# Reading a nanobody interface on a YcgL domain

The surface this nanobody covers combines a hydrophobic helical patch, a polar helix end, and nearby loops and strand. It belongs to the YcgL domain-containing protein CWE09_05510 from Gammaproteobacteria. The structures and binding effects here, however plausible, are all computed rather than measured.

Target sequence: MLCSIYKSLNKADTYLYLPHQELFSELPQTLQQLFTPHTLVTTLKVTPERRFARFQGAELINHIEQDGYFLQLPPTQQDLLTEFKARSQPSKSE

Starting nanobody: QVKLEESGGGLVQAGRSLRLSCAASEHSDDIAAMGWFRQAPGKERESVAVISFRTGKTSYADSVKGRFTISRDNAKKTLYLQMNSLKPEDTAVYYCAARDYLSPYFGSWGQGTQVTVSS

Backbone model:
């Protein structure tokens, strides 16, 4: 599957994945507003086995096939706190 | 916030049909997907059927494939679930839910409608 990756210049660490044939101007207004302004990061071929930083290519392909897009938002403070607790034991349980 | 109102639940005999409706109001232009979920007593809520507003693609739980059909009326902003060949195992509270374009989760929920299938 050939995907175009857009980076929002409006919201940090926010990316939009579209099939390469999809036009940005045809997206719903709420998505367009979040990605105005944007930059096209790249267009790449996605396979189910491809690894991304926070997801696998199979997950991306499923989102594209089901919804026609995939929106990657930055992790919340709660997500980061949960991730920190999972990686660390309290070293100060003295 | 999307406001959702379900209707069409009730008591039906096994083998019969029932049609659920869900009206979406307020902020309905932001809806990316809608779906039907159900919860039987003592069980976790499960996905029954989902439709993407952008692609029109539908998905179904294996237990309802071939019997249930999800559809929508764009003009009226109404979601439907046609339930054919009902079984006692389909007895549950059925919820309408919506997900907007900026969220990965279904965040708007109706109050639910009871469907009871007698043998």
């Amino acid at each position: 599957m050939l995907c175009s990756i857009y980076k929002s210049l409006n919201k940090a660490d926010t990316y939009l994945y579209l099939p390469h044939q999809e036009l940005f101007s045809e997206l719903p207004q709420t998505l367009q507003q979040l990605f105005t302004p944007h930059t096209l990061v790249t267009t790449l071929k996605v396979t189910p086995e491809r690894r991304f930083a926070r997801f696998q290519g199979a997950e991306l392909i499923n989102h594209i096939e089901q919804d026609g897009y995939f929106l990657q938002l930055p992790p919340t403070q709660q997500d980061l706190l949960t991730e920190f607790k999972a990686r660390s034991q309290p070293s100060k349980s003295e | 916030q999307v406001k959702l109102e379900e209707s069409g639940g009730g008591l039906v005999q096994a083998g019969r049909s029932l049609r659920l409706s869900c009206a979406a109001s307020e902020h309905s232009d932001d809806i990316a997907a809608m779906g039907w979920f159900r919860q039987a007593p003592g069980k976790e809520r499960e996905s029954v059927a989902v439709i993407s507003f952008r692609t029109g693609k539908t998905s179904y739980a294996d237990s309802v494939k071939g019997r249930f059909t999800i559809s929508r009326d764009n003009a009226k902003k109404t979601l439907y679930l046609q339930m054919n060949s009902l079984k006692p195992e389909d007895t549950a509270v059925y919820y309408c839910a919506a997900r907007d374009y900026l969220s990965p989760y279904f965040g708007s929920w109706g109050q639910g409608t009871q469907v009871t299938v007698s043998s």

Numbering runs sequentially along each chain, with no antibody scheme. Each step modifies the parent sequence, meaning the best design so far, and is compared with it.

## The CDR2 and CDR3 contacts

We begin with tyrosine in place of Arg54 and asparagine in place of Gly56, both in CDR2. Arg54 forms a salt bridge with target Glu22 and rests against target Gly68, while Gly56 has no lasting contact. What this pair does, basically, is reduce predicted binding, so the parent stays.

Tyr54 lies across target Leu27, Pro28, Gly68 and Tyr69, and Asn56 finds no partner. Binder Ser52 and Lys57 gain hydrogen bonds, but the salt bridge disappears, as do two CDR3 hydrogen bonds to target Tyr69. Those losses probably outweigh the gains.

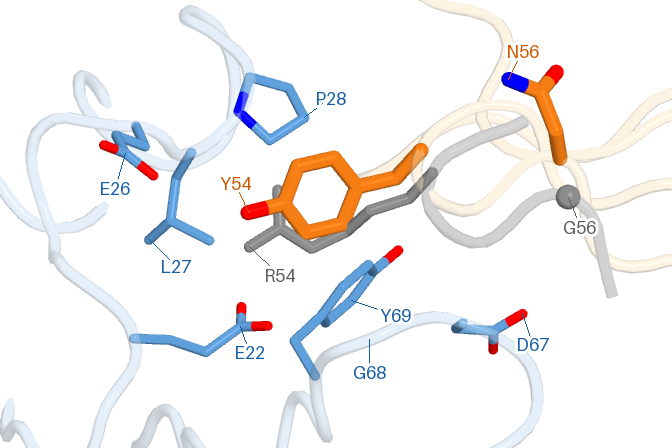
Tyrosine in place of Arg54 and asparagine in place of Gly56 near target Glu22, Pro28 and Tyr69, with old side chains gray, new ones orange and target residues blue. Here and below, any dashes link polar atoms that lie close in one sampled model; only those that persist from model to model count as bonds in the text.

The next step puts methionine in place of Arg99, leucine in place of Asp100 and asparagine in place of Tyr101, all in CDR3. Arg99 pairs with target Asp67 and hydrogen-bonds to target Tyr69, which Asp100 only grazes. Tyr101 nestles against target Pro28, Leu31 and Tyr69, and its backbone also hydrogen-bonds to that tyrosine. Set against the parent, this variant is predicted to underperform badly.

No reliable binding pose emerges. Removing a salt bridge and an aromatic contact together could explain that, though their shares can't be separated.

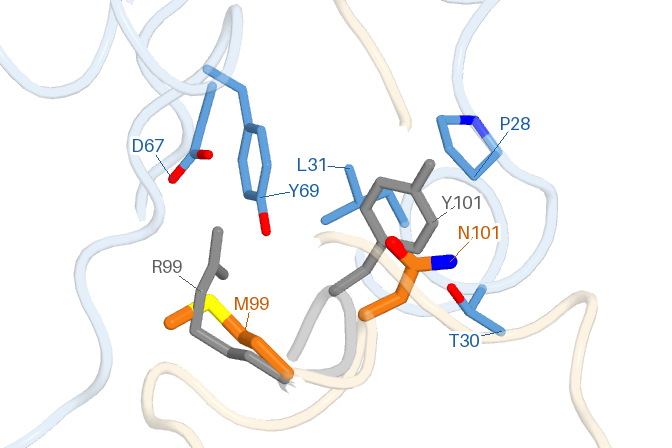
Asparagine in place of Tyr101 and methionine in place of Arg99, overlaid on the parent's pose near target Pro28, Leu31, Asp67 and Tyr69.

Now take leucine in place of Thr55, isoleucine in place of Tyr101 and isoleucine in place of Leu102. Thr55 hydrogen-bonds to the backbone of target Gln66 and touches target Asp67, Tyr101 covers the patch around target Pro28, and Leu102 meets target Leu71. The computed verdict is reduced binding.

Leu55 touches target Gln66, Asp67 and Gly68 but has no hydroxyl to bond with. Ile101 keeps its backbone bond, yet its side chain reaches only target Pro28, and binder Arg99 loses its bond to target Tyr69. Ile102 adds target Leu34, and binder Asp30 and Arg54 gain contacts, apparently too little compensation.

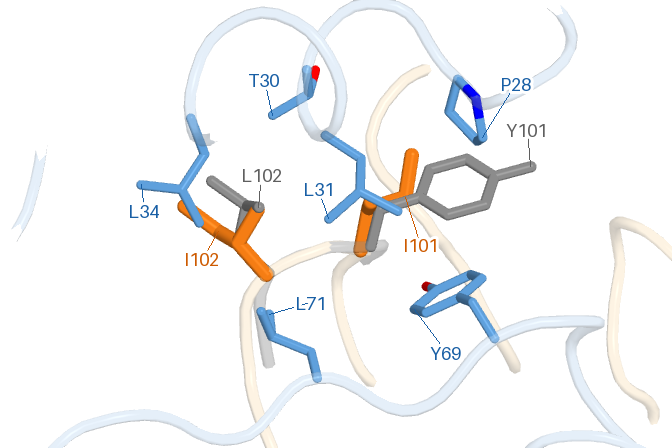
Isoleucine in place of both Tyr101 and Leu102, beside target Pro28, Leu31, Leu34, Tyr69 and Leu71.

## Around target Gln66 and Asp67

Here we have serine in place of Asp30, lysine in place of Ser52 and histidine in place of Arg99. Asp30, in CDR1, brushes target Thr30, Ser52 hydrogen-bonds to the backbone of target Gln66, and Arg99 holds target Asp67 and Tyr69. What these substitutions do is sharply reduce predicted binding.

The complex can't be placed with confidence. Histidine is shorter than arginine and mostly neutral, so it likely can't sustain the salt bridge, and lysine may fit poorly at 52.

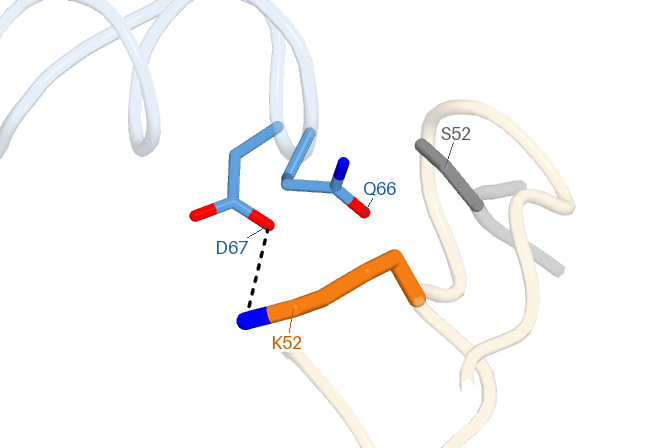
Lysine in place of Ser52, with target Gln66 and Asp67.

Next come threonine in place of Val50, alanine in place of Ser59 and tyrosine in place of Arg99. Of the old residues, only Arg99 engages the target steadily, through target Asp67 and Tyr69. This set is expected to fall far short of the parent.

The pose is again unresolved. Losing the arginine is the natural suspect, although the other two substitutions could disturb the support for CDR2.

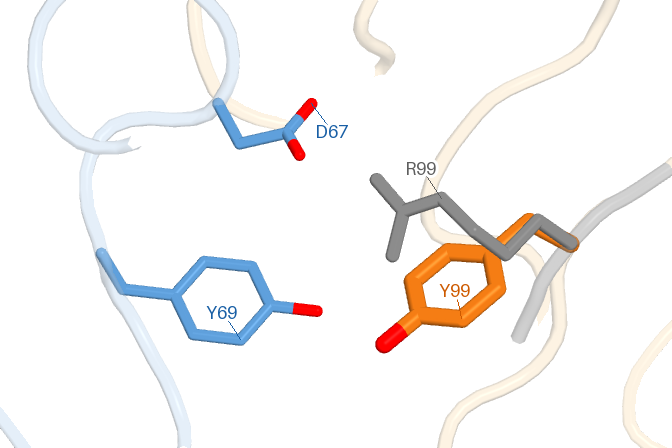
Tyrosine in place of Arg99, overlaid on the parent's pose beside target Asp67 and Tyr69.

Another step combines lysine in place of Ser52, asparagine in place of Thr55 and glycine in place of Leu102. Ser52 and Thr55 both bond to the backbone of target Gln66, while Leu102 leans on target Leu71. The modelled verdict is greatly reduced binding.

There is no trustworthy pose to inspect. Glycine removes a hydrophobic side chain and may loosen CDR3 just as both CDR2 hydroxyls go, so several causes are possible.

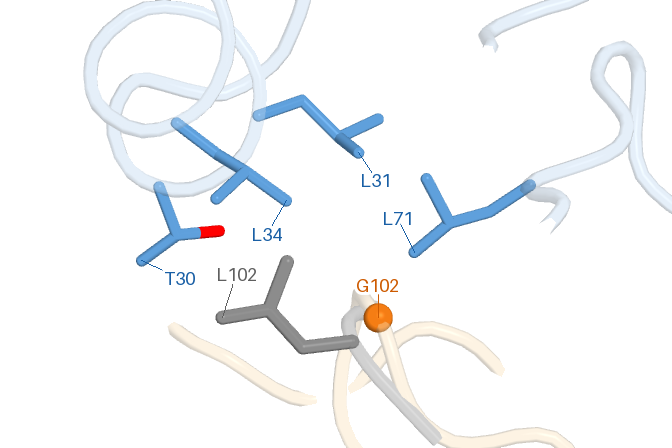
Glycine in place of Leu102, overlaid on the parent's pose near target Leu31, Leu34 and Leu71.

## CDR1 and the CDR2 loop

Consider tyrosine in place of Asp30, whose only contact is a faint one with target Thr30. What it does, basically, is leave predicted binding about where it was, and the parent is retained.

Tyr30 makes no stable contact. The pose shifts, bringing binder Arg54 against target Asp67 and binder Leu102 against target Leu34, with no clear benefit. Position 30 seems peripheral.

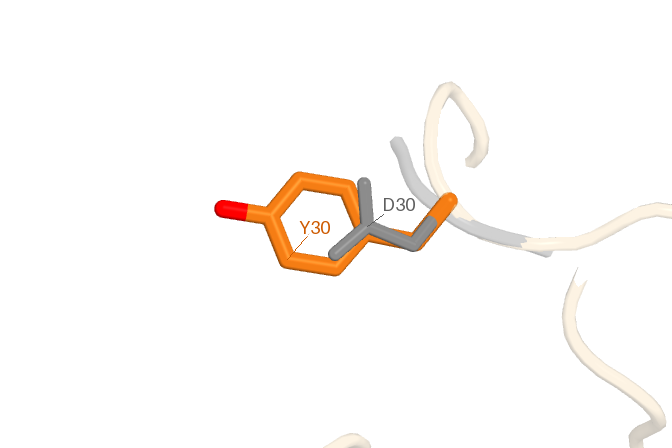
Tyrosine in place of Asp30, with the old binder overlaid on the new pose and no target residue near enough to draw.

Within CDR2, we get threonine in place of Ser52 and glycine in place of Arg54. Ser52 bonds to the backbone of target Gln66, and Arg54 reaches target Glu22 and Gly68. Compared with the parent, the pair is predicted to do much worse.

No dependable pose comes out. Threonine keeps a hydroxyl, whereas glycine gives up the whole charged side chain, which makes position 54 the likelier cause without proving it.

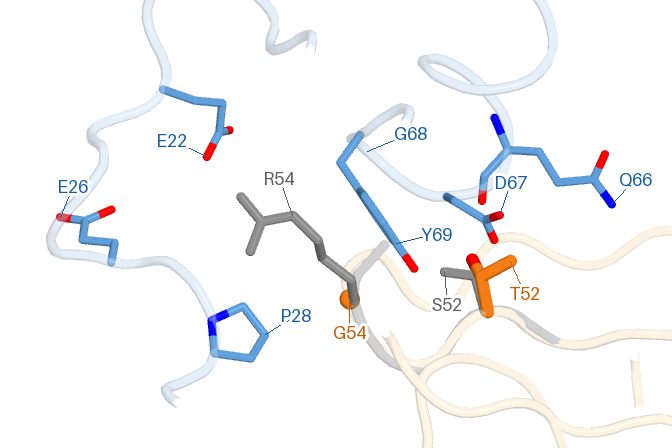
Glycine in place of Arg54 and threonine in place of Ser52, overlaid on the parent's pose near target Glu22, Gln66 and Gly68.

Then there is phenylalanine in place of Lys57, a CDR2 residue that only skims target Glu65 and Gln66. The predicted verdict is improved binding, and this becomes the parent sequence.

Phe57 settles against target Gln66. A flat ring can cover a glutamine's methylenes and amide, probably offering a steadier surface than a flexible lysine. As the only substitution, it earns the credit.

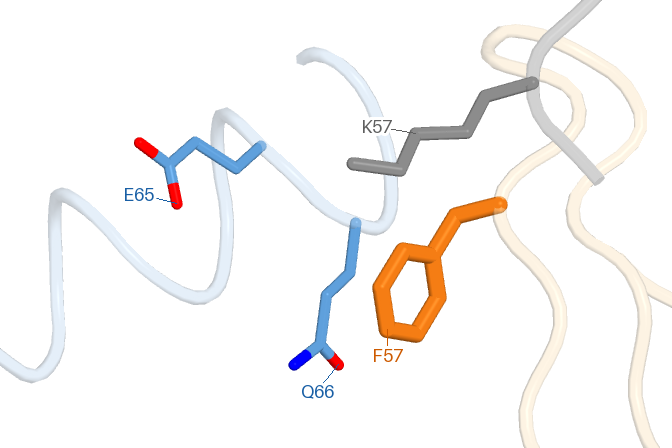
Phenylalanine in place of Lys57, next to target Glu65 and Gln66.

The following step has isoleucine in place of Phe57, which rests on target Gln66, and asparagine in place of Ser108, a CDR3 residue with no regular contact. What the two do is lower predicted binding, so Phe57 and Ser108 stay.

Ile57 makes only glancing contact with target Glu65 and Gln66, and Asn108 remains unengaged. Hydrophobicity alone seems insufficient at 57, where the ring's reach and shape probably matter.

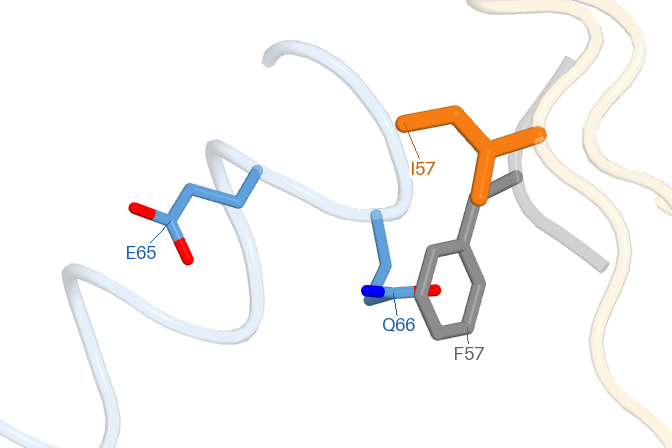
Isoleucine in place of Phe57, next to target Glu65 and Gln66.

## The target's strand and the patch around Pro28

Now we have phenylalanine in place of Ser52 and tyrosine in place of Pro104. Ser52 supplies its hydrogen bond to the backbone of target Gln66, while Pro104, in CDR3, has no steady partner. This variant is predicted to outperform the parent, and both substitutions carry forward.

Phe52 trades the hydrogen bond for contact with target Gln66 and Asp67, so the serine hydroxyl appears dispensable. Tyr104 lies against target His63, Phe70 and Leu71 and hydrogen-bonds to that leucine's backbone. Strand edges often expose backbone groups beside hydrophobic side chains, which suits tyrosine. Either substitution, or both, could drive the gain.

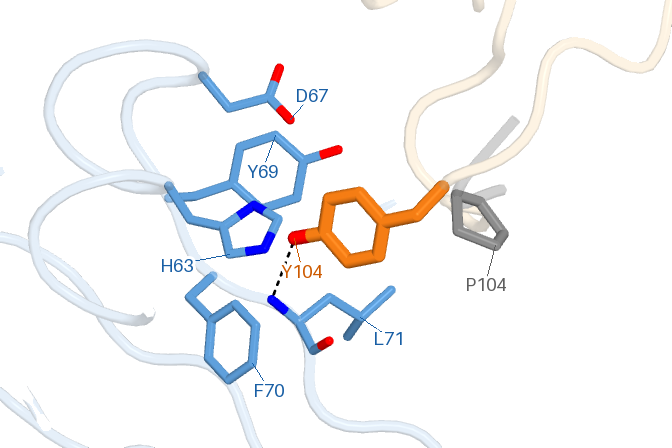
Tyrosine in place of Pro104, among target His63, Phe70 and Leu71.

Next are threonine in place of Ile31, serine in place of Ala33 and tryptophan in place of Tyr101. Neither CDR1 residue touches the target consistently, whereas Tyr101 sits against target Pro28, Leu31 and Tyr69. The computed verdict is improved binding, and all three join the parent sequence.

Trp101 keeps the same partners and the backbone bond to target Tyr69, while Thr31 and Ser33 stay out of contact. Binder Arg54 moves from target Tyr69 to Gly68, bonding to its backbone, and binder Leu102 gains contact with target Leu71. The larger ring may fill the patch better, but the CDR1 substitutions could also help by shaping the loops.

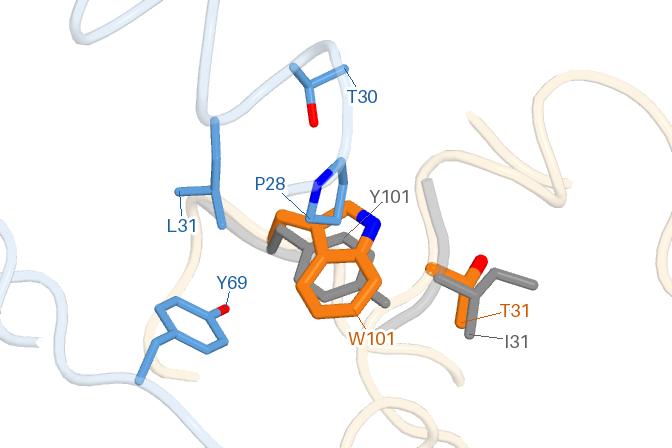
Tryptophan in place of Tyr101 and threonine in place of Ile31, near target Pro28, Thr30, Leu31 and Tyr69.

## The charged positions and their CDR3 neighbors

Take isoleucine in place of Arg54, which now pairs with target Glu22 and both touches and hydrogen-bonds to target Gly68. What this does, basically, is weaken predicted binding, and the arginine stays.

Ile54 contacts target Gly68 and Tyr69 but can make neither polar interaction. Binder Thr55 also loses touch with target Asp67, and binder Leu102 with target Leu31. This site appears to prefer a long, positively charged hydrogen-bond donor.

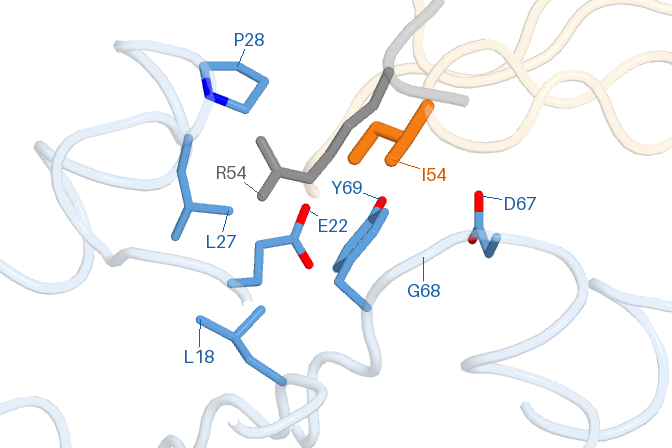
Isoleucine in place of Arg54, near target Glu22, Gly68 and Tyr69.

Tyrosine in place of Arg99 now comes on its own, replacing the residue that links target Asp67 and Tyr69. It is predicted to underperform the parent by a wide margin.

No credible pose remains, and this time one substitution is responsible. Methionine, histidine and tyrosine all lack arginine's firm positive charge and its guanidinium group, which plausibly explains why every variant at 99 fares so poorly.

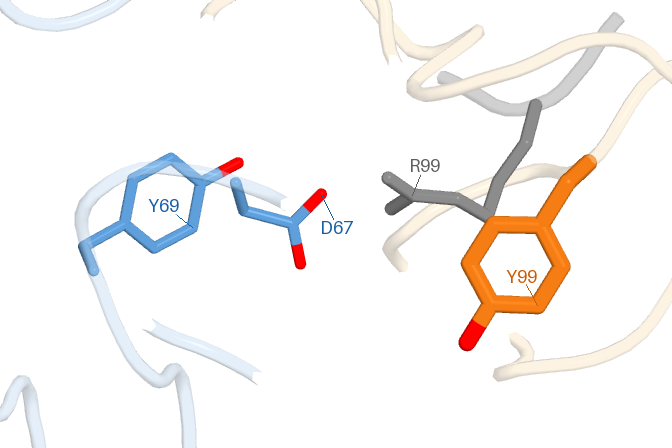
Tyrosine in place of Arg99, beside target Asp67 and Tyr69.

Next door is tryptophan in place of Asp100, which has just a fleeting contact with target Tyr69. The modelled verdict is much reduced binding.

Trp100 finds no steady partner and the pose moves, separating binder Phe52 from target Asp67 and binder Arg54 from target Gly68. The aspartate's own contact doesn't explain so large an effect. It may help hold CDR3 in shape.

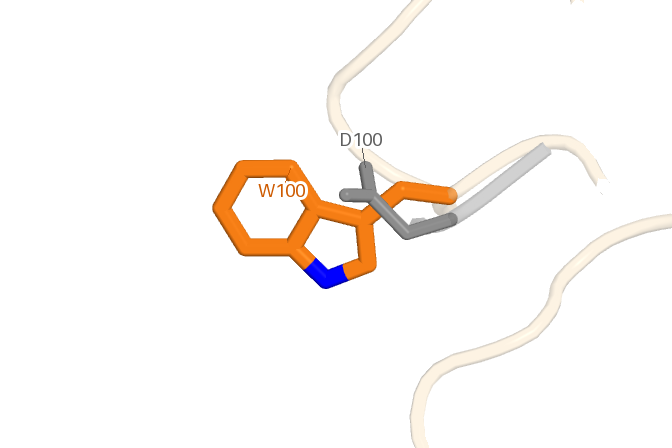
Tryptophan in place of Asp100, with the old binder overlaid on the new pose and no target residue near enough to draw.

Then come tyrosine in place of Arg54 and methionine in place of Asp100. Arg54 engages target Glu22 and Gly68, while Asp100 lightly brushes target Tyr69. What they do together is cut predicted binding steeply.

The pose shifts. Tyr54 hydrogen-bonds to target Glu22 and also touches target Leu27, Pro28 and Gly68, while Met100 still only grazes target Tyr69. A neutral hydrogen bond is probably a poor substitute for the salt bridge, and losing Asp100 may add to the cost.

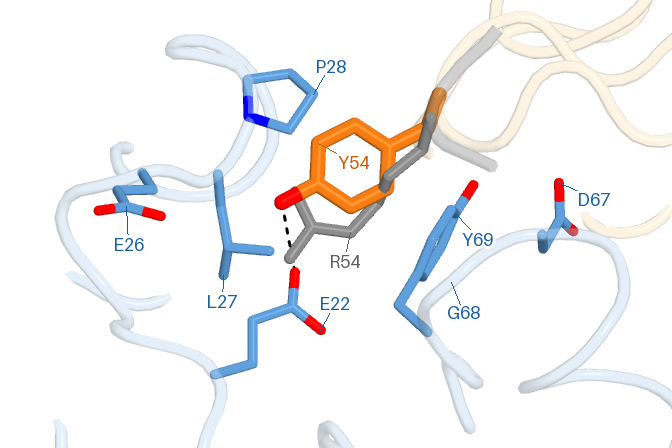
Tyrosine in place of Arg54, near target Glu22, Leu27, Pro28 and Gly68.

## The target's leucines

Here the substitutions are leucine in place of Phe52, tryptophan in place of Leu102 and leucine in place of Tyr104. Phe52 covers target Gln66 and Asp67, and Leu102 fits among target Leu31, Leu34 and Leu71. Tyr104 by now bonds to the backbones of target Leu71 and Leu73 and rests against the latter. The set is expected to trail far behind the parent, which stands.

The pose can't be established. Tryptophan may crowd the leucine cluster while two rings and a hydroxyl vanish elsewhere, but no single cause is isolated.

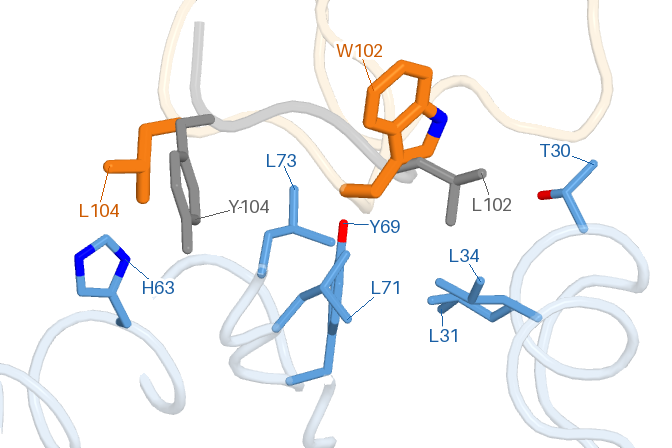
Leucine in place of Tyr104 and tryptophan in place of Leu102, overlaid on the parent's pose near target Leu31, Leu34, Leu71 and Leu73.

## What the target wants

The best design carries Thr31, Ser33, Phe52, Phe57, Trp101 and Tyr104. It has a confidently modelled interface and is predicted to bind far better than the starting nanobody.

Final sequence: QVKLEESGGGLVQAGRSLRLSCAASEHSDDTASMGWFRQAPGKERESVAVIFFRTGFTSYADSVKGRFTISRDNAKKTLYLQMNSLKPEDTAVYYCAARDWLSYYFGSWGQGTQVTVSS

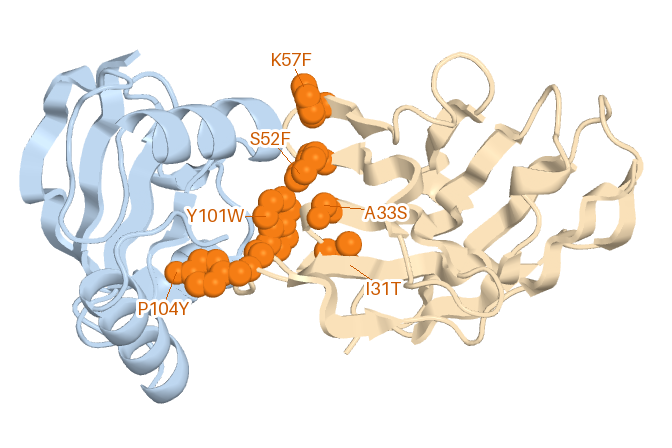
The whole final complex, with the target pale blue, the binder pale orange and side chains that differ from the start as orange spheres.

The predictions favor two arginine anchors on the binder: Arg99 for target Asp67 and Tyr69, and Arg54 for target Glu22 and Gly68. Replacing Arg99 is the costlier change.

Around these, they favor aromatic rings: phenylalanines at 52 and 57 over target Gln66, tryptophan at 101 against target Pro28, Leu31 and Tyr69, and tyrosine at 104 bonding to the backbone of target Leu71 and Leu73. Only Phe57 shows its benefit in isolation. Binder Thr55 supplies a hydroxyl to the backbone of target Gln66, and binder Leu102 a medium-sized hydrophobe for the target's leucine cluster.

The predictions argue against trading either arginine for a neutral side chain, shrinking the rings, or putting a large hydrophobe in place of Asp100, which seems to matter despite having almost no contact with the target.